Student: What are the two sequences?

Tutor: The target is a VRR-NUC domain-containing protein from Candidatus Fonsibacter lacus: MRYAKRRDNNHAEIVAALRKTGFEVIDFASAGHDIPDLLAIKPLRDGVAWAVWVEVKAKGGRLSDGQKRFQAIFQPRGEWYEARDAEEAVATLQAMYLKALHTEECV

The starting antibody Fv, numbered sequentially along each chain, is: VH: QVQLVQSGAEVAKPGTSVKLSCKASGYTFTDYLMQWVKQRPGQGLEWIGTILPDEGLAGYAQKFQGKATLTADKSSKTVYMHLSSLASEDSAVYYCARRRIRGPDKRSYWGQGTSVTVSS VL: DIVMTQSHLSMSTSLGDPVSITCKASQDIVNLLAWYQQKPGQSPRRLIYSASNRDIGVPDRFTGSGAGTDFTFTISSVQAEDLAVYYCQQDLDLPLTFGGGTKLEIK

Folding the sequences together gives this model.
């Protein structure tokens, strides 16, 4: 069984896919235990960017108490997402970005 | 028991419009995107657009910009596609299909298709 | 727009033989590719997602492989019910384009 290879592939695949759709991705996976693994950034308009925290989890992985506290702050703002594969991550972040674009135009 | 049930066949005259529906059940409607696909007789699949039902925001392939308009009604869990200025090339079967954006259910679900026939 | 090319419009094979269908993307789509089966008179059915993952209930004889721009869908032992048109679709970026389809004919 090659769990480590699959988890490495999921993380790398998520980062690669997000970058291919125009996100700037900062990888924090080795920086700290309770901060999310990734910060994904994409422009809304000149001088304004949208950023979302992305927690990368292997299949069956769960959030720690510290991660849940981080989630509680940012998820209600539409600035947090838990990703388990690249297809889900791209689809979800595209949807969240479209929502951010619409909200920005109304403000 | 996820289901996507599409409205019945349409026969329309050129220059008119039609509104197709896709009613969703068995899942949290706002947790998934809905996409629409066109298939002319004997032809391949052609992606039309997608809608985020939570906010009603839609994106379209360039070919369908101005032709198709997607809307959603959260209370009835129904997505609609309006096709304007109907012409013979709009005669096709139109499918709705769920696209996952979050959650554990990765399964693909398609409606049964709605046939649109444009004839004079 | 990402162009998806299936180089063969049709393929003929015998029952029990393997068959492989190819799909090429006009740009790197990581592994965000799905394979669909459409039998005559029916809605499309997704068989494979993220290049190599079978959907639940899809028989083991259906496999997918590839990454980047070059993808392969294989039926290891063709059965009579496999008569269909097979489409690839990229899931990376809007519009979510399909390949032109490959019709599998069984002799």
């Amino acid at each position: 069984m090659r769990y480590a290879k699959r988890r490495d592939n999921n993380h790398a695949e998520i980062v690669a896919a997000l970058r291919k759709t125009g996100f700037e991705v900062i990888d924090f996976a080795s920086a700290g235990h309770d901060i999310p693994d990734l910060l994904a950034i994409k422009p809304l308009r000149d001088g304004v960017a949208w950023a979302v925290w992305v927690e990368v989890k292997a299949k069956g992985g769960r959030l720690s108490d510290g991660q849940k506290r981080f989630q509680a702050i940012f998820q209600p703002r539409g600035e947090w997402y838990e990703a388990r594969d690249a297809e889900e991550a791209v689809a979800t972040l595209q949807a969240m970005y479209l929502k951010a674009l619409h909200t920005e135009e109304c403000v | 028991q996820v289901q996507l049930v599409q409205s019945g066949a349409e026969v329309a005259k050129p220059g008119t419009s039609v509104k197709l529906s896709c009613k969703a059940s068995g899942y949290t409607f706002t947790d998934y995107l809905m996409q629409w696909v066109k298939q002319r007789p004997g032809q391949g699949l052609e992606w039309i657009g997608t809608i985020l039902p939570d906010e009603g925001l839609a994106g379209y392939a360039q070919k369908f910009q101005g032709k198709a308009t997607l809307t959603a009604d959260k209370s009835s869990k129904t997505v609609y596609m309006h096709l304007s200025s109907l012409a013979s090339e709009d005669s096709a079967v139109y499918y709705c299909a769920r696209r996952r954006i979050r959650g554990p259910d990765k399964r693909s679900y398609w409606g049964q298709g709605t046939s649109v026939t444009v004839s004079s | 727009d990402i162009v998806m090319t299936q180089s063969h419009l049709s393929m003929s094979t015998s029952l029990g033989d393997p068959v492989s269908i190819t799909c090429k993307a006009s740009q790197d789509i990581v592994n965000l590719l799905a394979w669909y089966q459409q039998k005559p008179g029916q809605s499309p059915r997704r068989l494979i997602y993220s290049a190599s993952n079978r959907d639940i209930g899809v028989p083991d004889r259906f496999t997918g492989s590839g990454a980047g721009t070059d993808f392969t869908f294989t039926i290891s032992s063709v059965q009579a019910e496999d008569l269909a048109v097979y489409y690839c679709q990229q899931d990376l970026d809007l519009p979510l384009t399909f390949g032109g389809g490959t019709k599998l004919e069984i002799k």

Student: Where is the site?

Tutor: Mostly on two helical stretches of the target, E13 to T21 and A86 to H102, with E82 and D85 nearby. Every structure and binding outcome here is a computer prediction, not a measurement.

Student: What does L to Q at light position 92, in CDR-L3, do?

Tutor: It brings a predicted loss. Leucine packs against the target's A17, K20 and T21, and a polar amide probably suits that patch less well. The mutant has no reliable pose, so its contacts are unknown.

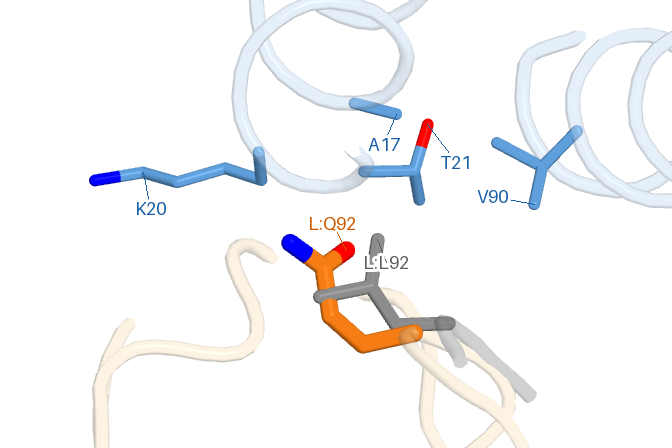
Light L92Q laid onto the earlier pose near target A17, K20 and T21, with the old side chain gray, the new orange and the target blue. These views use one predicted model apiece and draw its polar contacts as dashes; a bond that most other predictions lack is treated as absent in the text.

Student: And I to M at heavy position 101, in CDR-H3?

Tutor: A predicted gain, which we keep. Methionine retains isoleucine's packing and backbone hydrogen bond with target T92 and also reaches A95, plausibly because it is longer and more flexible. Heavy R102 gains a backbone bond to T92, while light L92 loses one to Q94.

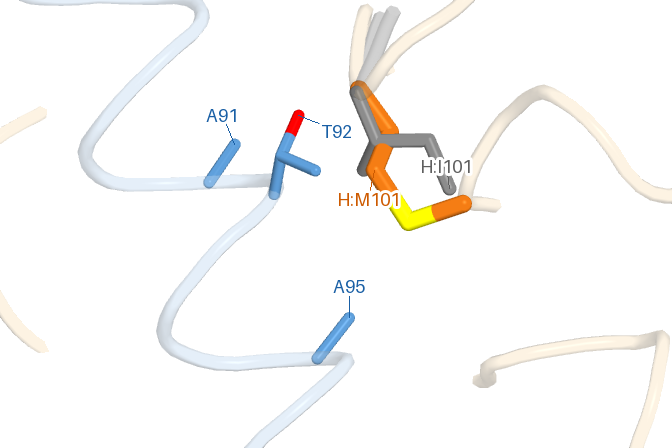
Heavy I101M beside target T92 and A95.

Student: What about E to M at heavy position 55, in CDR-H2?

Tutor: Against the best design so far, that is a predicted loss. Glutamate packs on target K99 and forms a salt bridge with it, which neutral methionine cannot do. That may be the cause, though the mutant's placement is too uncertain to tell.

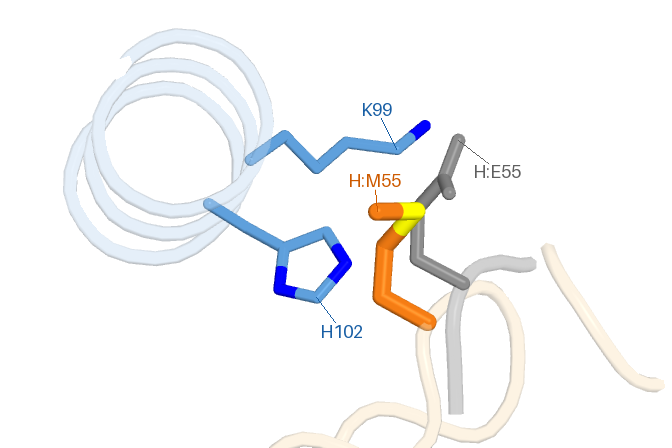
Heavy E55M near target K99 and H102.

Student: In the same loop, L to I at heavy position 57?

Tutor: This swap gives a predicted gain and stays. Both side chains pack on target L98, K99 and H102, and light D93 now touches T21. Isoleucine's branching may fit better, but the contacts hardly explain the difference.

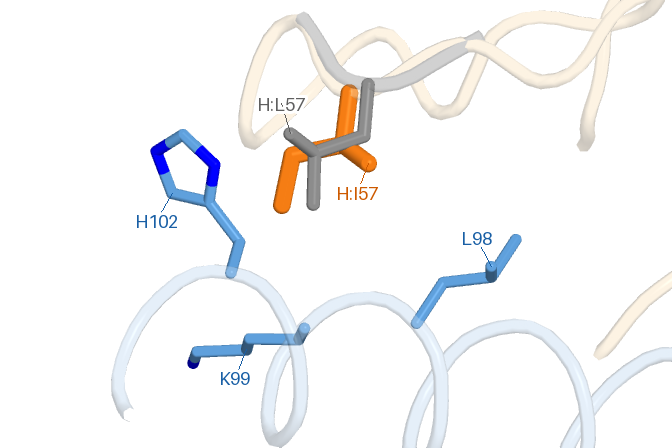
Heavy L57I against target L98, K99 and H102.

Student: Suppose we pair R to I at heavy position 102 with V to S at light position 30, in CDR-L1?

Tutor: The result is a predicted loss. Isoleucine packs on target Y81 and T92 but lacks the backbone bond to T92. Serine touches K20, giving up valine's nonpolar contact with A16 and A17. Either change could be responsible.

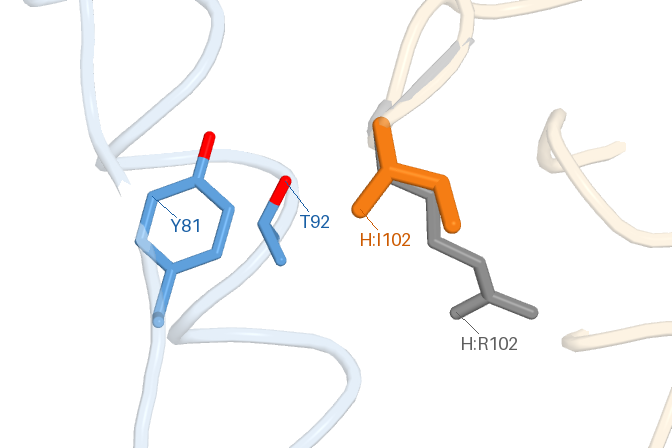
Heavy R102I near target Y81 and T92.

Student: How does L to Y at heavy position 33, in CDR-H1, fare?

Tutor: Predicted binding is about level, so leucine stays. It only grazes target A91 and A95, whereas tyrosine packs on both and hydrogen-bonds to their backbone. Extra contacts need not improve a design.

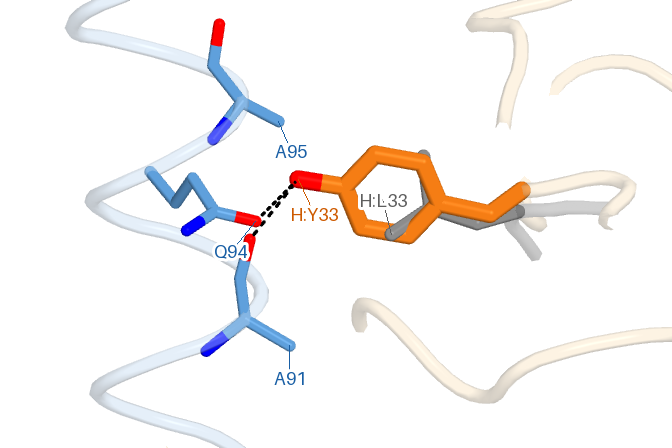
Heavy L33Y beside target A91 and A95.

Student: What about R to A at heavy position 102, with D to N at light position 91?

Tutor: Together they yield a predicted gain and become the best design so far. Alanine keeps the backbone bond to target T92 and packs on E88. Light D91 sits close to the target's negative E87, so neutral asparagine, which only brushes E87 and V90, probably relieves repulsion. Nearby packing also shifts, with heavy L52 moving from A95 to M96. Neither swap can be credited alone.

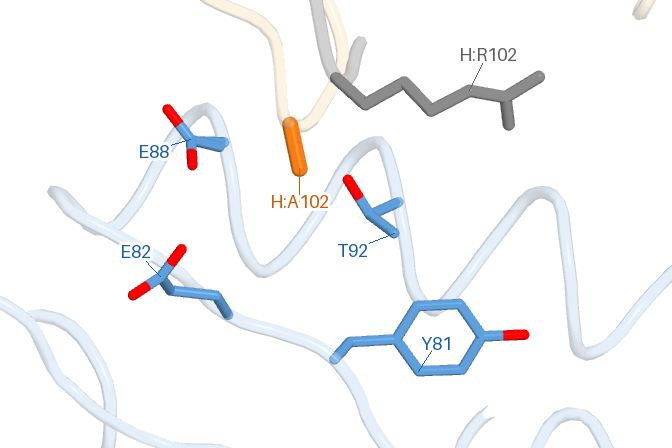
Heavy R102A near target E88 and T92.

Student: And G to S at heavy position 59, with P to G at heavy position 104?

Tutor: That pair is a predicted gain, and both carry forward. Neither original residue holds a steady target contact. Serine now skims L98, glycine skims E88, and heavy A102 adds packing on T92. Removing proline might let CDR-H3 settle better, but such faint contacts leave the cause open.

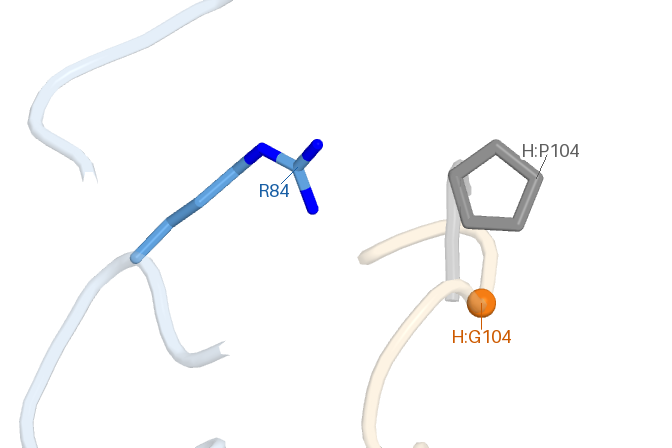
Heavy P104G near target R84.

Student: What if we make G to Y at heavy position 103 and G to L at heavy position 104?

Tutor: We get a predicted loss. Tyrosine packs on target E82, but G103's backbone bond to E88 disappears. Leucine replaces a faint E88 contact with a backbone bond to R84. Two bulky residues may reshape the loop unfavorably.

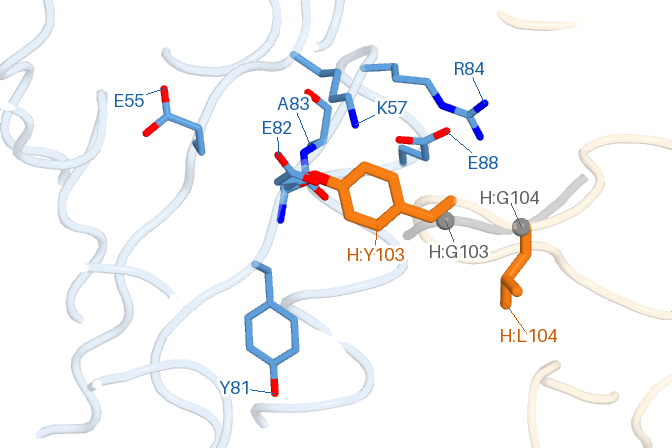
Heavy G103Y and G104L near target E82, R84 and E88.

Student: And G to Y at heavy position 103 with L to M at heavy position 52?

Tutor: The predicted loss is large. Tyrosine again trades the bond to target E88 for packing on E82. Methionine contacts A95 rather than M96, and heavy L33 loses its packing on A95. The pairing hides each swap's share.

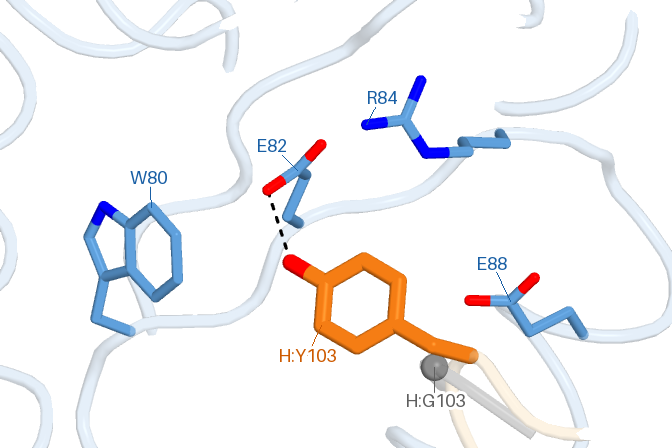
Heavy G103Y near target E82 and E88.

Student: On the light chain, V to F at position 30 and D to T at position 93?

Tutor: This mutant shows a predicted loss. Phenylalanine keeps valine's contacts with target A16, A17 and K20 but misses E13, and threonine loses aspartate's hydrogen bond to Q94. Light D28 also loses its salt bridge to K20, perhaps because the ring crowds CDR-L1.

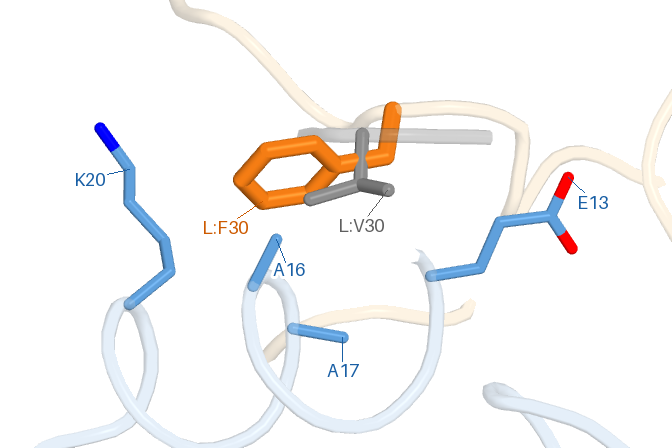
Light V30F beside target E13, A16, A17 and K20.

Student: What does G to H at heavy position 103 do alone?

Tutor: It produces a predicted loss. Histidine bonds to the backbone of target E82 and packs on R84 and E88, yet the backbone bond to E88 goes, as does heavy K106's salt bridge to D85. Like the tyrosine mutants, it suggests that a bulky side chain here disturbs the loop's fit.

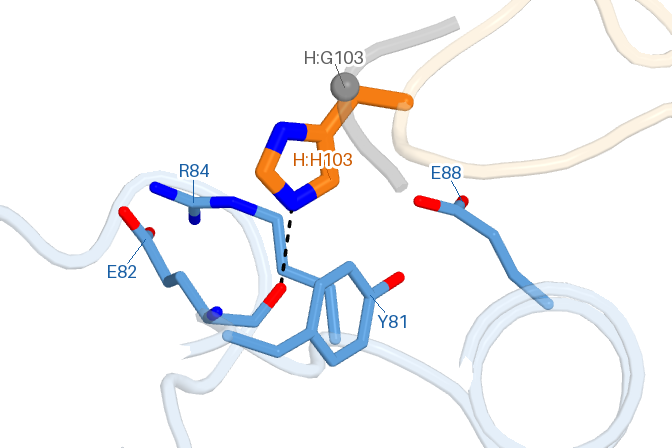
Heavy G103H near target E82, R84 and E88.

Student: How about L to I at heavy position 33 and S to A at heavy position 59?

Tutor: The prediction hardly moves, so neither is kept. Isoleucine packs on target A95 as leucine does, and alanine grazes L98 as serine does, though heavy I57 loses contact with L98. These conservative swaps seem tolerated.

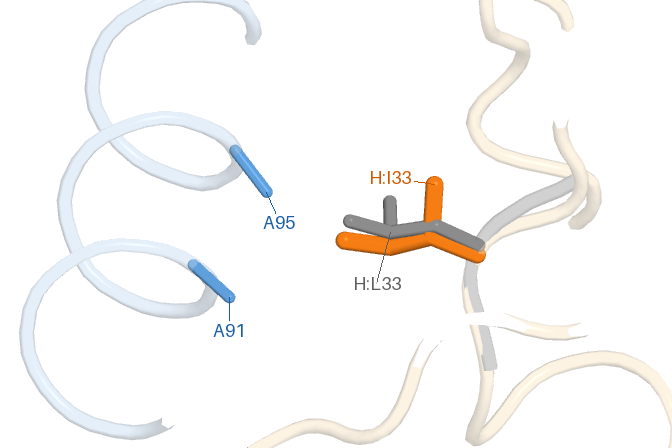
Heavy L33I beside target A91 and A95.

Student: And K to R at heavy position 106, with L to A at light position 94?

Tutor: Predicted binding is essentially unchanged, and we keep neither. Arginine gives up the salt bridge to target D85 and packs against the like-charged R84, while alanine drops leucine's faint contacts with Q94 and L98. The contacts don't explain why this costs so little.

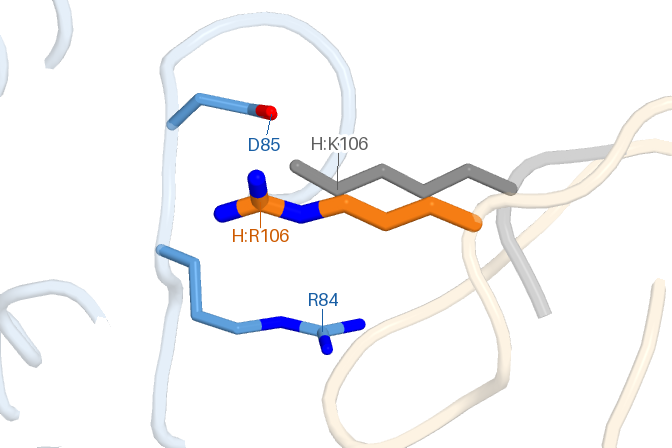
Heavy K106R near target R84 and D85.

Student: What about D to S at light position 93 alone?

Tutor: It is a predicted tie, so aspartate remains. Serine loses the hydrogen bond to target Q94 and makes no lasting contact, suggesting that bond is dispensable.

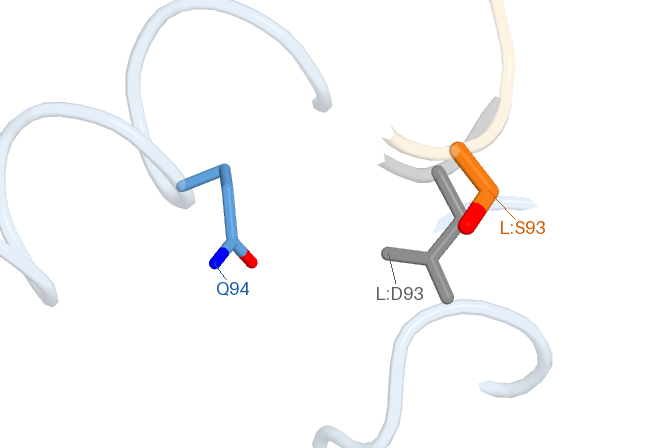
Light D93S near target Q94.

Student: Which design is best overall?

Tutor: The one with heavy L57I, G59S, I101M, R102A and P104G, plus light D91N. It has a confident modelled interface and a large predicted gain over the start: VH: QVQLVQSGAEVAKPGTSVKLSCKASGYTFTDYLMQWVKQRPGQGLEWIGTILPDEGIASYAQKFQGKATLTADKSSKTVYMHLSSLASEDSAVYYCARRRMAGGDKRSYWGQGTSVTVSS VL: DIVMTQSHLSMSTSLGDPVSITCKASQDIVNLLAWYQQKPGQSPRRLIYSASNRDIGVPDRFTGSGAGTDFTFTISSVQAEDLAVYYCQQNLDLPLTFGGGTKLEIK

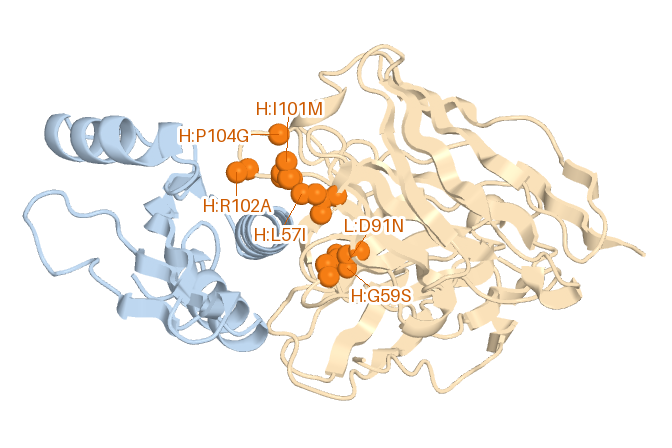
The final complex, with the target pale blue, the binder pale orange and changed side chains as orange spheres.

Student: So what does this target want from a binder?

Tutor: The predictions favor nonpolar packing on its helices: leucine at light 92 against A17, K20 and T21, isoleucine at heavy 57 against L98, K99 and H102, and probably valine at light 30. Methionine is preferred to isoleucine at heavy 101, though it has no steady contact in the final model.

They also favor complementary charges. Heavy E55 and light D28 meet the target's K99 and K20, while heavy R100 and light R46 meet its acidic patch of D85, E87 and E88, although only position 55 among these is tested. Small residues at heavy 102 to 104 appear to suit the backbone bonds to T92 and E88.

Avoid bulk at heavy 103, glutamine at light 92, losing the acid at heavy 55 and, more tentatively, an acid beside the target's E87.